A minibinder against an FAD-binding FR-type domain

The target is an FAD-binding FR-type domain-containing protein from Myxococcota.

Target sequence: MASAKAVLGSVLGRFLFTDSRVTQVHERSRAFRQLDCAGPALKGQAWTPGDKVQVYLPGLGMRTYTPLSWDEERGATSFLVYLHGDSPGAKWGREVKAGDAVSFFGPRRSLALETGDAPVVLFGDETSFAVAYAFRTAARRDVTSVFEVTEPGACAPVLRELGIEGQVVTREPGDAHLAHLYDRLRDALRAKPGAVLVMTGRAQSIQALRARLRGDGDRATPKVKAYWSVGKTGLD

Starting binder sequence: MRLQVEVKGLAIIFESEDGKDVTISYRPADPNDPYAPLFAMSFDVAFLRKRLHKFDLSSPEDREVLEALVKIVFA

Structure prediction before any mutation:
Amino acid sequence: MASAKAVLGSVLGRFLFTDSRVTQVHERSRAFRQLDCAGPALKGQAWTPGDKVQVYLPGLGMRTYTPLSWDEERGATSFLVYLHGDSPGAKWGREVKAGDAVSFFGPRRSLALETGDAPVVLFGDETSFAVAYAFRTAARRDVTSVFEVTEPGACAPVLRELGIEGQVVTREPGDAHLAHLYDRLRDALRAKPGAVLVMTGRAQSIQALRARLRGDGDRATPKVKAYWSVGKTGLD
Amino acid sequence: MRLQVEVKGLAIIFESEDGKDVTISYRPADPNDPYAPLFAMSFDVAFLRKRLHKFDLSSPEDREVLEALVKIVFA
């Protein structure tokens, strides 16, 4: 059986990767870098806020990112890279520099809002900052977020600089923070009647919060997109 | 004919009677997994569904390409 790399090489004539280069790296905090990318292949792409790309990380595999923005006229996009531990994305994000090639598959549909101007209440984590930004800035929606995070001090500058409105709750052992986080989420929903609830980030957190919403009699159907789960391989 | 690929706790299932008219579906690999359905794979499935006419499920080479493609698309 041929290697996965050799099989992918044979597929290239059917599905093309998009090539770009890093034009600038921004240090957003000790845990976040923003990579601006550009190239002629990025022009004319049909990107919708919430779409994903899957970036080829040399020697490290593929990792999914939600672009912050996309300028189809100039052929430019940006990624926010969370530098958590020894993950492939963190290893790549620490090493990448201006001039480096970036190849990716996409943009492709992933998390989408219906047309309209209803407010958005978003639950997520560090992996959700990009989609919160994209919904506010490119989809021009009123977005209020509640995030669970590991290091609030490393997140606050990013949220401020990118203009992401959100409350931050620090993760605790045994998910002890989820009860407090739920209170913040419930209050945000009550403050914005008619808002669309969007739930992203960790699958376990999403499920626990949905169970609390159902227990309180909330019948709304949220838009759900888990980005990762504890114990599952190949996750974003 | 049937090809099943597991990714993120989901079974991605390709089926065809003649090899060329291929359908795609998905389900939790473990029916009791409460988390797999939260990954909202409908767009990824739709992406592949529109392109299944390019594959012959009776071809060992095409089956290998589909397996690799699932691992990329659902990454």

None of these binders has been made or tested, and every structure and binding effect is a computed prediction.

The first trial is A40K+D62R. The binder's A40, in a loop, rests against target K225, and its D62, in the third helix, forms a salt bridge with target R14. Following these mutations, the binder is predicted to bind much more weakly, and it cannot be placed reliably on the target. Each mutation brings a positive charge toward a positive target residue, so repulsion is a plausible cause.

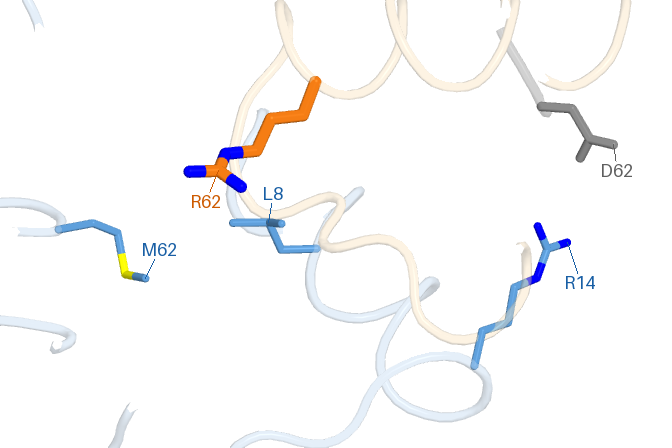
D62R on the earlier pose near target L8, R14 and M62, with the old side chain gray, the new one orange and target residues blue. Here and below, any dashes link polar atoms that lie close in one sampled model; the text follows the consensus of the predictions, so the two can differ.

The next trial is F43L+D44T+E64A. In the binder's second helix, F43 lies against target R109 and S110, and D44 pairs with target K52 and R108. Binder E64 only grazes the target's N-terminus. Together the mutations greatly hinder predicted binding, leaving the binding mode uncertain. Threonine cannot supply aspartate's charge and leucine lacks phenylalanine's flat face, so either loss could matter.

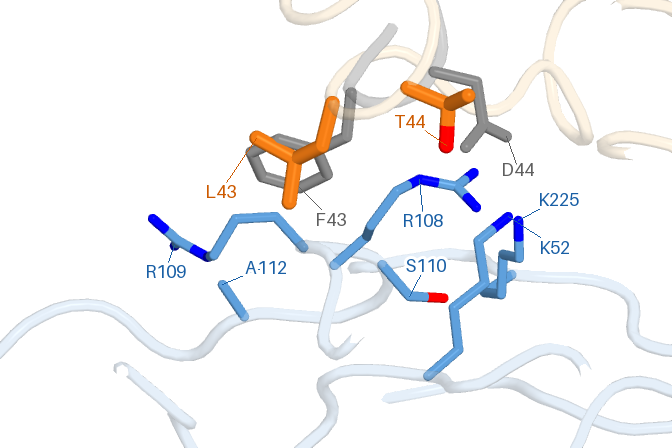
F43L+D44T on the earlier pose, with target K52, R108, R109 and S110.

F43L+F47Y+L69D changes the binder's F43 again, along with F47, which sits against target F15, F105 and R108, and L69, which also meets F15. This variant is expected to stick far worse than the best design so far, and no dependable complex emerges. A hydroxyl and a carboxylate probably suit this largely oily patch poorly, although F43L may contribute too.

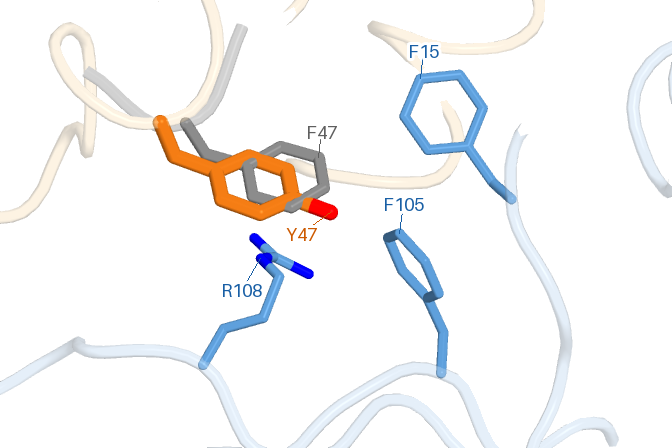
F47Y on the earlier pose, with target F15, F105 and R108.

In Y35R+F74W+A75S, the binder's first helix gives up Y35, which covers target A203, Q204 and Q207. At the binder's C-terminus, F74 brushes target Q54 and A75 makes a backbone hydrogen bond to target T64. Modelled binding is much weaker, with no trustworthy placement. A flexible, charged arginine may be a poor substitute for the tyrosine ring, but its effect is not isolated.

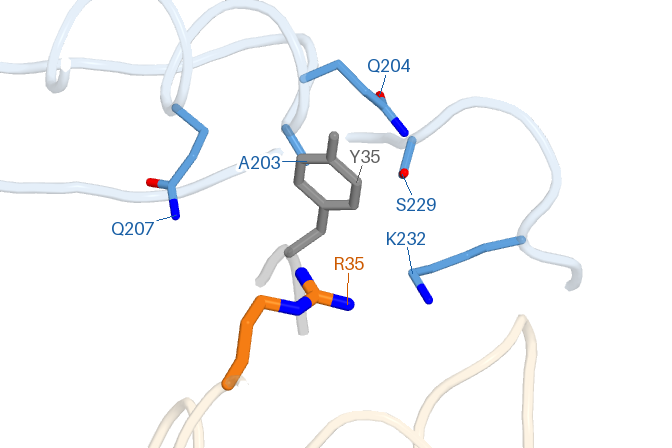
Y35R on the earlier pose, with target A203, Q204 and Q207.

D33E+F39M+V65I alters the binder's D33, which pairs with target K232, and F39, which nestles among target A226, W228, S229, K232 and L235. Binder V65 lightly touches the target helix around V11. The combination severely hinders computed binding, and the arrangement is unresolved. Since glutamate keeps the charge and isoleucine stays hydrophobic, shape is the likelier problem, perhaps the loss of the rigid F39 ring.

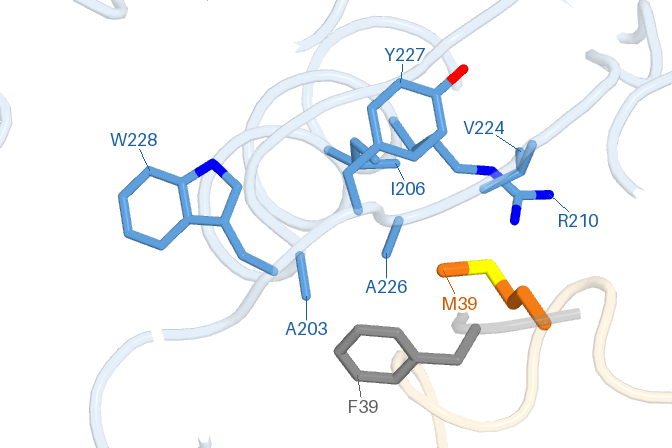
F39M with target A203, I206, V224, A226 and W228.

Next comes L38A+E64D. The binder's L38 contacts target A203, I206, Q207 and V224 and shares a backbone hydrogen bond with A226, while its E64 is peripheral. The variant is predicted to stick worse than the best design so far. A38 keeps the hydrogen bond, but of the other partners it reaches only A203. Binder D64 now meets target V7, and binder F39 loses touch with target K232. Alanine probably leaves a hydrophobic hollow underfilled.

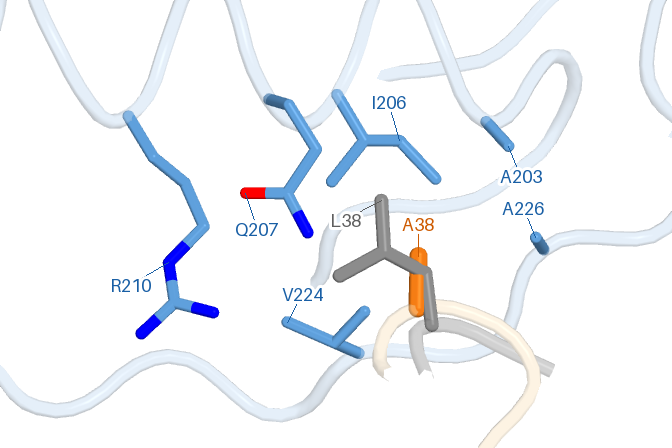
L38A with target A203, I206, Q207, V224 and A226.

I72M+F74S concerns the end of the binder's third helix, where I72 leans on target F105 and hydrogen-bonds through its backbone to target Q54, which F74 skims. Following these mutations, predicted binding is much weaker. The binder adopts a different orientation, and neither new residue holds a lasting contact. Losing a branched side chain and a large ring may loosen this end of the interface.

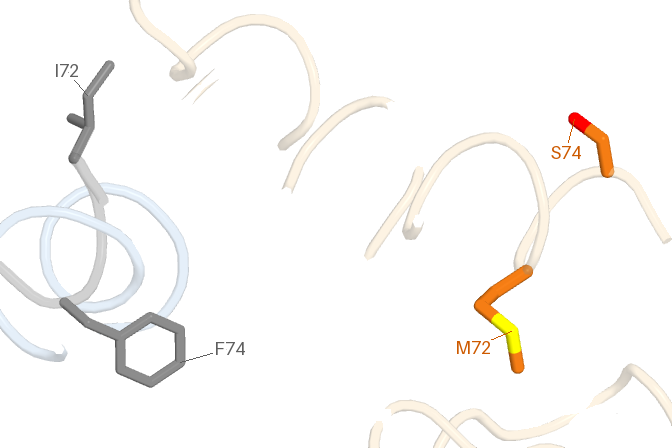
I72M+F74S, with the old binder laid onto the new pose and no target residue close enough to draw.

R51M+V65F replaces the binder's R51, which lies against target F15, and V65, at the fringe of target V7, S10, V11 and R14. The pair strongly hinders modelled binding and yields no reliable complex. Phenylalanine may crowd the target helix, or methionine may fail to reproduce arginine's contact with the F15 ring.

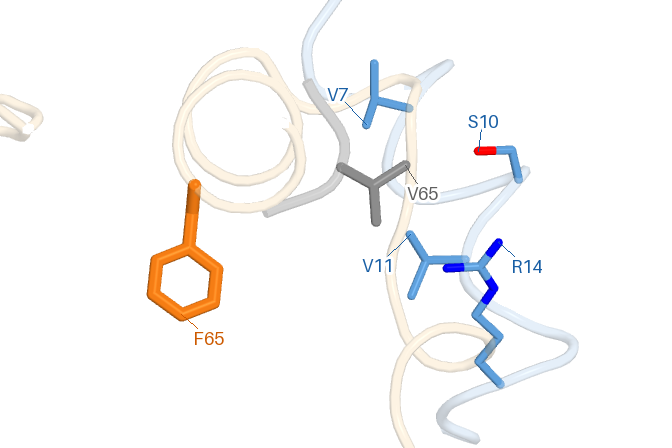
V65F on the earlier pose, with target V7, S10, V11 and R14.

M41D+F43Y changes the binder's M41, a loop residue with no persistent target contact, and F43, beside target R109 and S110. This binder is predicted to stick better than the best design so far, and both mutations are carried forward. D41 forms a salt bridge with target K225, and Y43 preserves the old ring's contacts. Backbone hydrogen bonds from binder F39 to target K225 and from binder I72 to target Q54 are lost. The added acid on a basic surface is a likely source of the gain, though the tyrosine may share the credit.

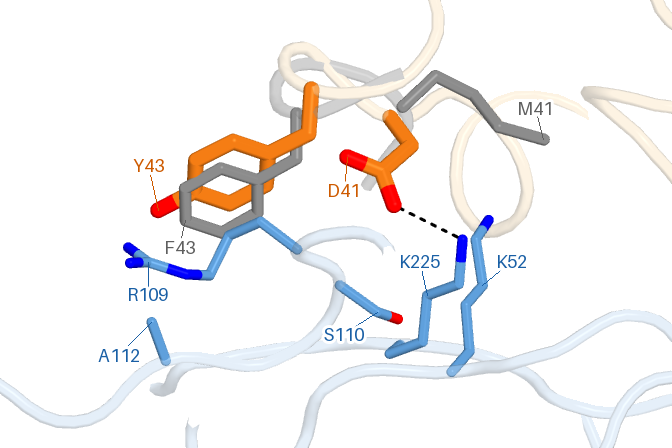
M41D+F43Y with target K52, R109, S110 and K225.

On this new background, D44I+I72L replaces the binder's D44, still paired with target K52 and R108, and I72, now against target F17 and F105. Computed binding becomes much weaker. I44 scarcely reaches the basic residues, while L72 contacts target M62 and regains the backbone bond to target Q54. The lost salt bridges are the likeliest cause, consistent with the earlier variant containing D44T.

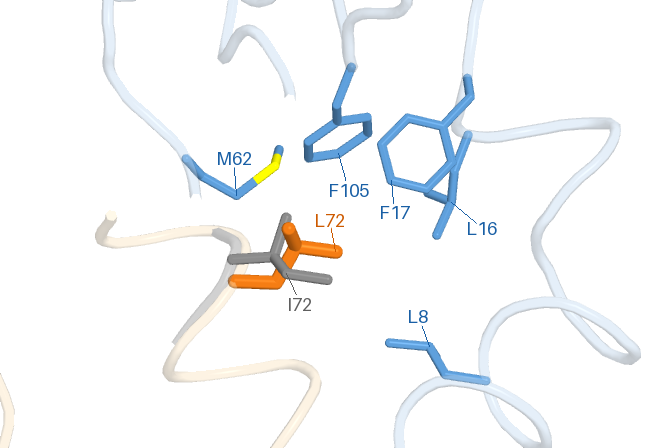
I72L with target L8, F17, M62 and F105.

Y35A+K54E+I72L removes the binder's Y35 ring from target A203, Q204 and Q207 and again alters I72 beside target F17 and F105. Binder K54 has no regular partner. These mutations greatly hinder predicted binding. The binder shifts, and none of the new residues keeps hold of the target. Weakening separate parts of the interface at once may let it slide.

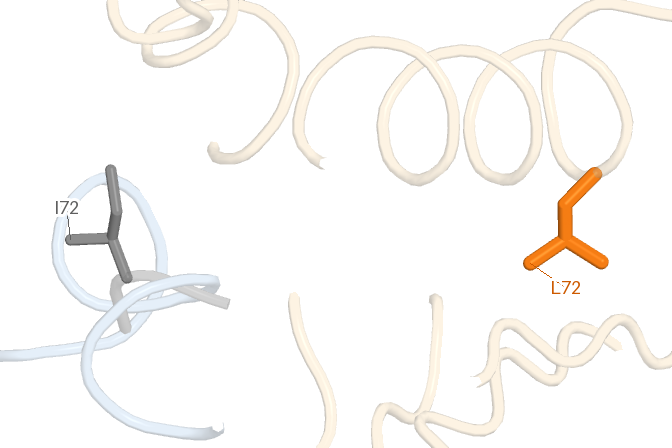
I72L, with the old binder laid onto the new pose and no target residue near enough to show.

Y35E+D62Q changes the same binder tyrosine, along with D62, which by now has no stable target contact. The variant is expected to stick far worse than the best design so far. It docks differently, with E35 pairing with target K5 and touching G234, and Q62 meeting target V11 and the S10 backbone. These contacts apparently cannot replace the original ones, again suggesting a role for the ring at binder position 35.

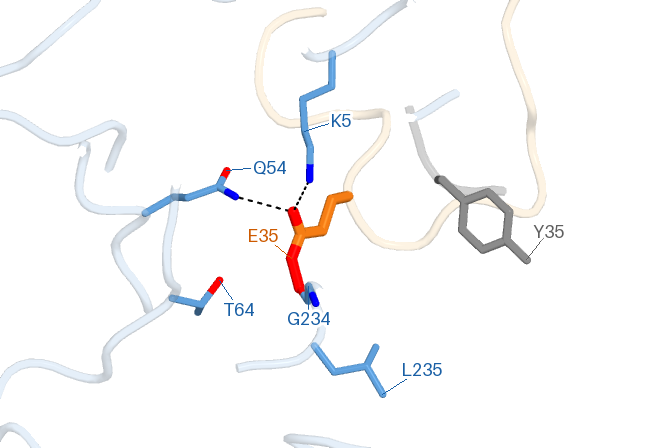
Y35E, with the old binder laid onto the new pose, near target K5, G234 and L235.

I24L+K50E+F74W changes binder residues in the third strand, second helix and third helix, none in sustained contact with the target. Following these mutations, the binder is predicted to bind more strongly, and it becomes the best design so far. The new residues also stay clear of the target. Elsewhere, binder V65 gains contact with target V11 and binder A75 with target M62, while binder L38 loses its backbone bond to target A226. The contacts do not explain the gain, which might reflect internal packing or a more negative charge. F74W also appeared in a much weaker variant, so it is no guarantee of improvement.

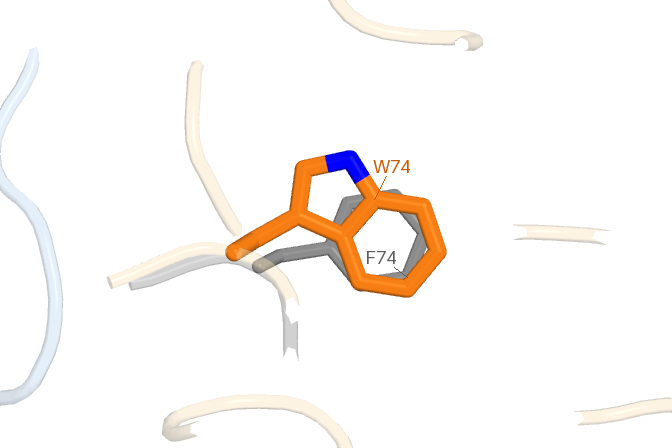
F74W, with no target residue close enough to draw.

L38F+D44P+A68L alters the binder's L38, seated against target A203, I206, Q207 and A226, and D44, now paired with target K52, R108 and K225. Binder A68 makes no consistent contact. The set sharply hinders modelled binding, and the binder's position is uncertain. Proline removes the charge and may distort the helix, while phenylalanine may overfill the leucine's site.

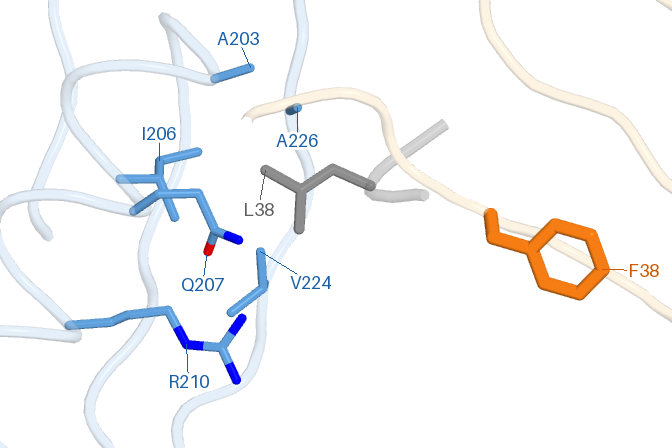
L38F on the earlier pose, with target A203, I206, Q207 and A226.

D62E+V65I adds a carbon to both the binder's D62, which is unengaged, and V65, which touches target V11. This binder is predicted to stick far worse than the best design so far, with no credible placement. The contacts offer little explanation for so large an effect, although limited room beside the target helix would fit the earlier variants that enlarged V65.

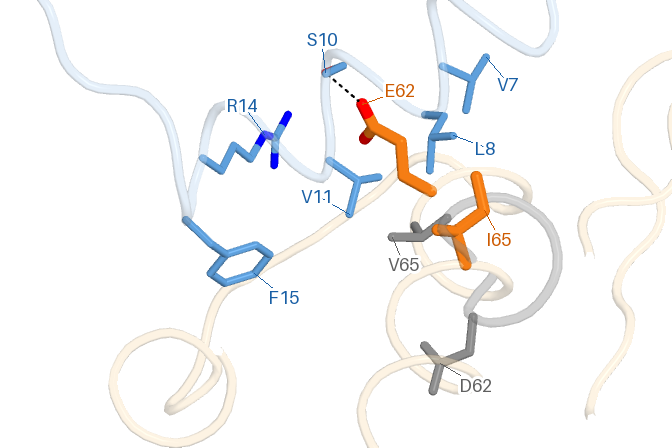
D62E+V65I with target V7, S10, V11 and R14.

F47M+F55Y replaces the binder's F47, against target F105 and R108, and F55, a loop residue without a steady target partner. Predicted binding is much weaker, and the complex is poorly defined. Methionine cannot offer a ring face to these aromatic and cationic neighbours, though the new hydroxyl at 55 could also disturb the binder.

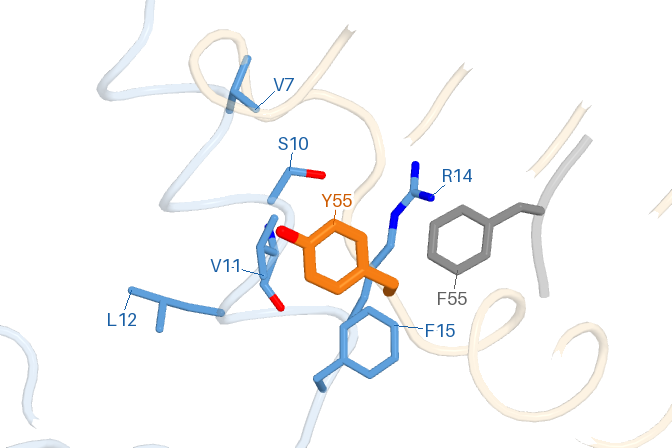
F55Y on the earlier pose, with target V11, L12, R14 and F15.

F47W+R51Q+V65I again changes the binder's F47, together with R51, now only brushing target F15, and V65, on target V11. The mutations greatly hinder computed binding, leaving no reliable structure. Tryptophan keeps an aromatic face but may be too large, and V65I has accompanied large losses before, so the cause remains ambiguous.

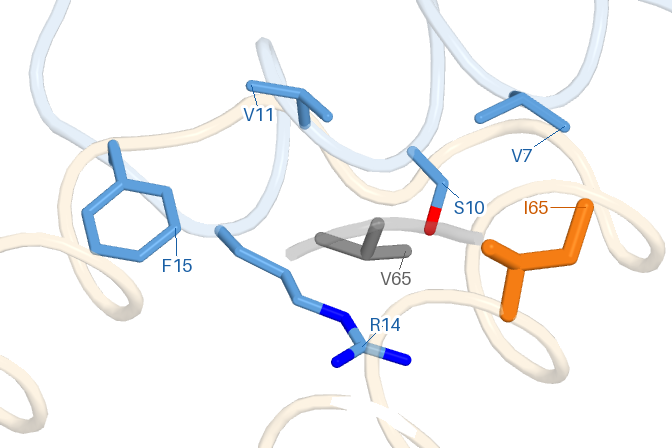
V65I on the earlier pose, with target V7, S10, V11 and R14.

The best design overall carries I24L+M41D+F43Y+K50E+F74W. It has a confidently modelled interface and is predicted to bind far better than the starting binder.

Final binder sequence: MRLQVEVKGLAIIFESEDGKDVTLSYRPADPNDPYAPLFADSYDVAFLRERLHKFDLSSPEDREVLEALVKIVWA

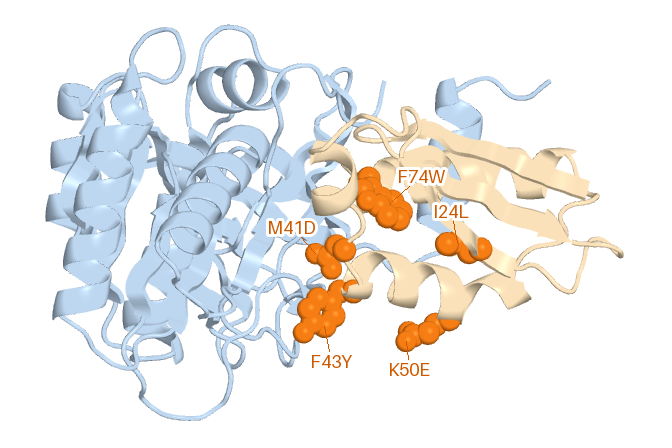
The final complex, with the target pale blue, the binder pale orange and side chains that differ from the start as orange spheres.

The predictions favor a binder that combines closely fitted nonpolar surfaces with acidic side chains, although no mutation was tried alone. Around target A203, Q207 and A226, they favor tyrosine at binder position 35, leucine at 38 and phenylalanine at 39. Acids at binder positions 33, 41 and 44 complement target K232, K225, K52 and R108. An aromatic ring at binder 43 lies along target R109 and S110, phenylalanine at 47 and isoleucine at 72 meet target F105, and a compact valine at 65 suits target V11.

They disfavor positive charge beside the target's basic residues, removal of the acid at binder 44, and charge in the hydrophobic patch around target F15. Resizing the fitted side chains is also best avoided, since even conservative replacements repeatedly accompany large predicted losses.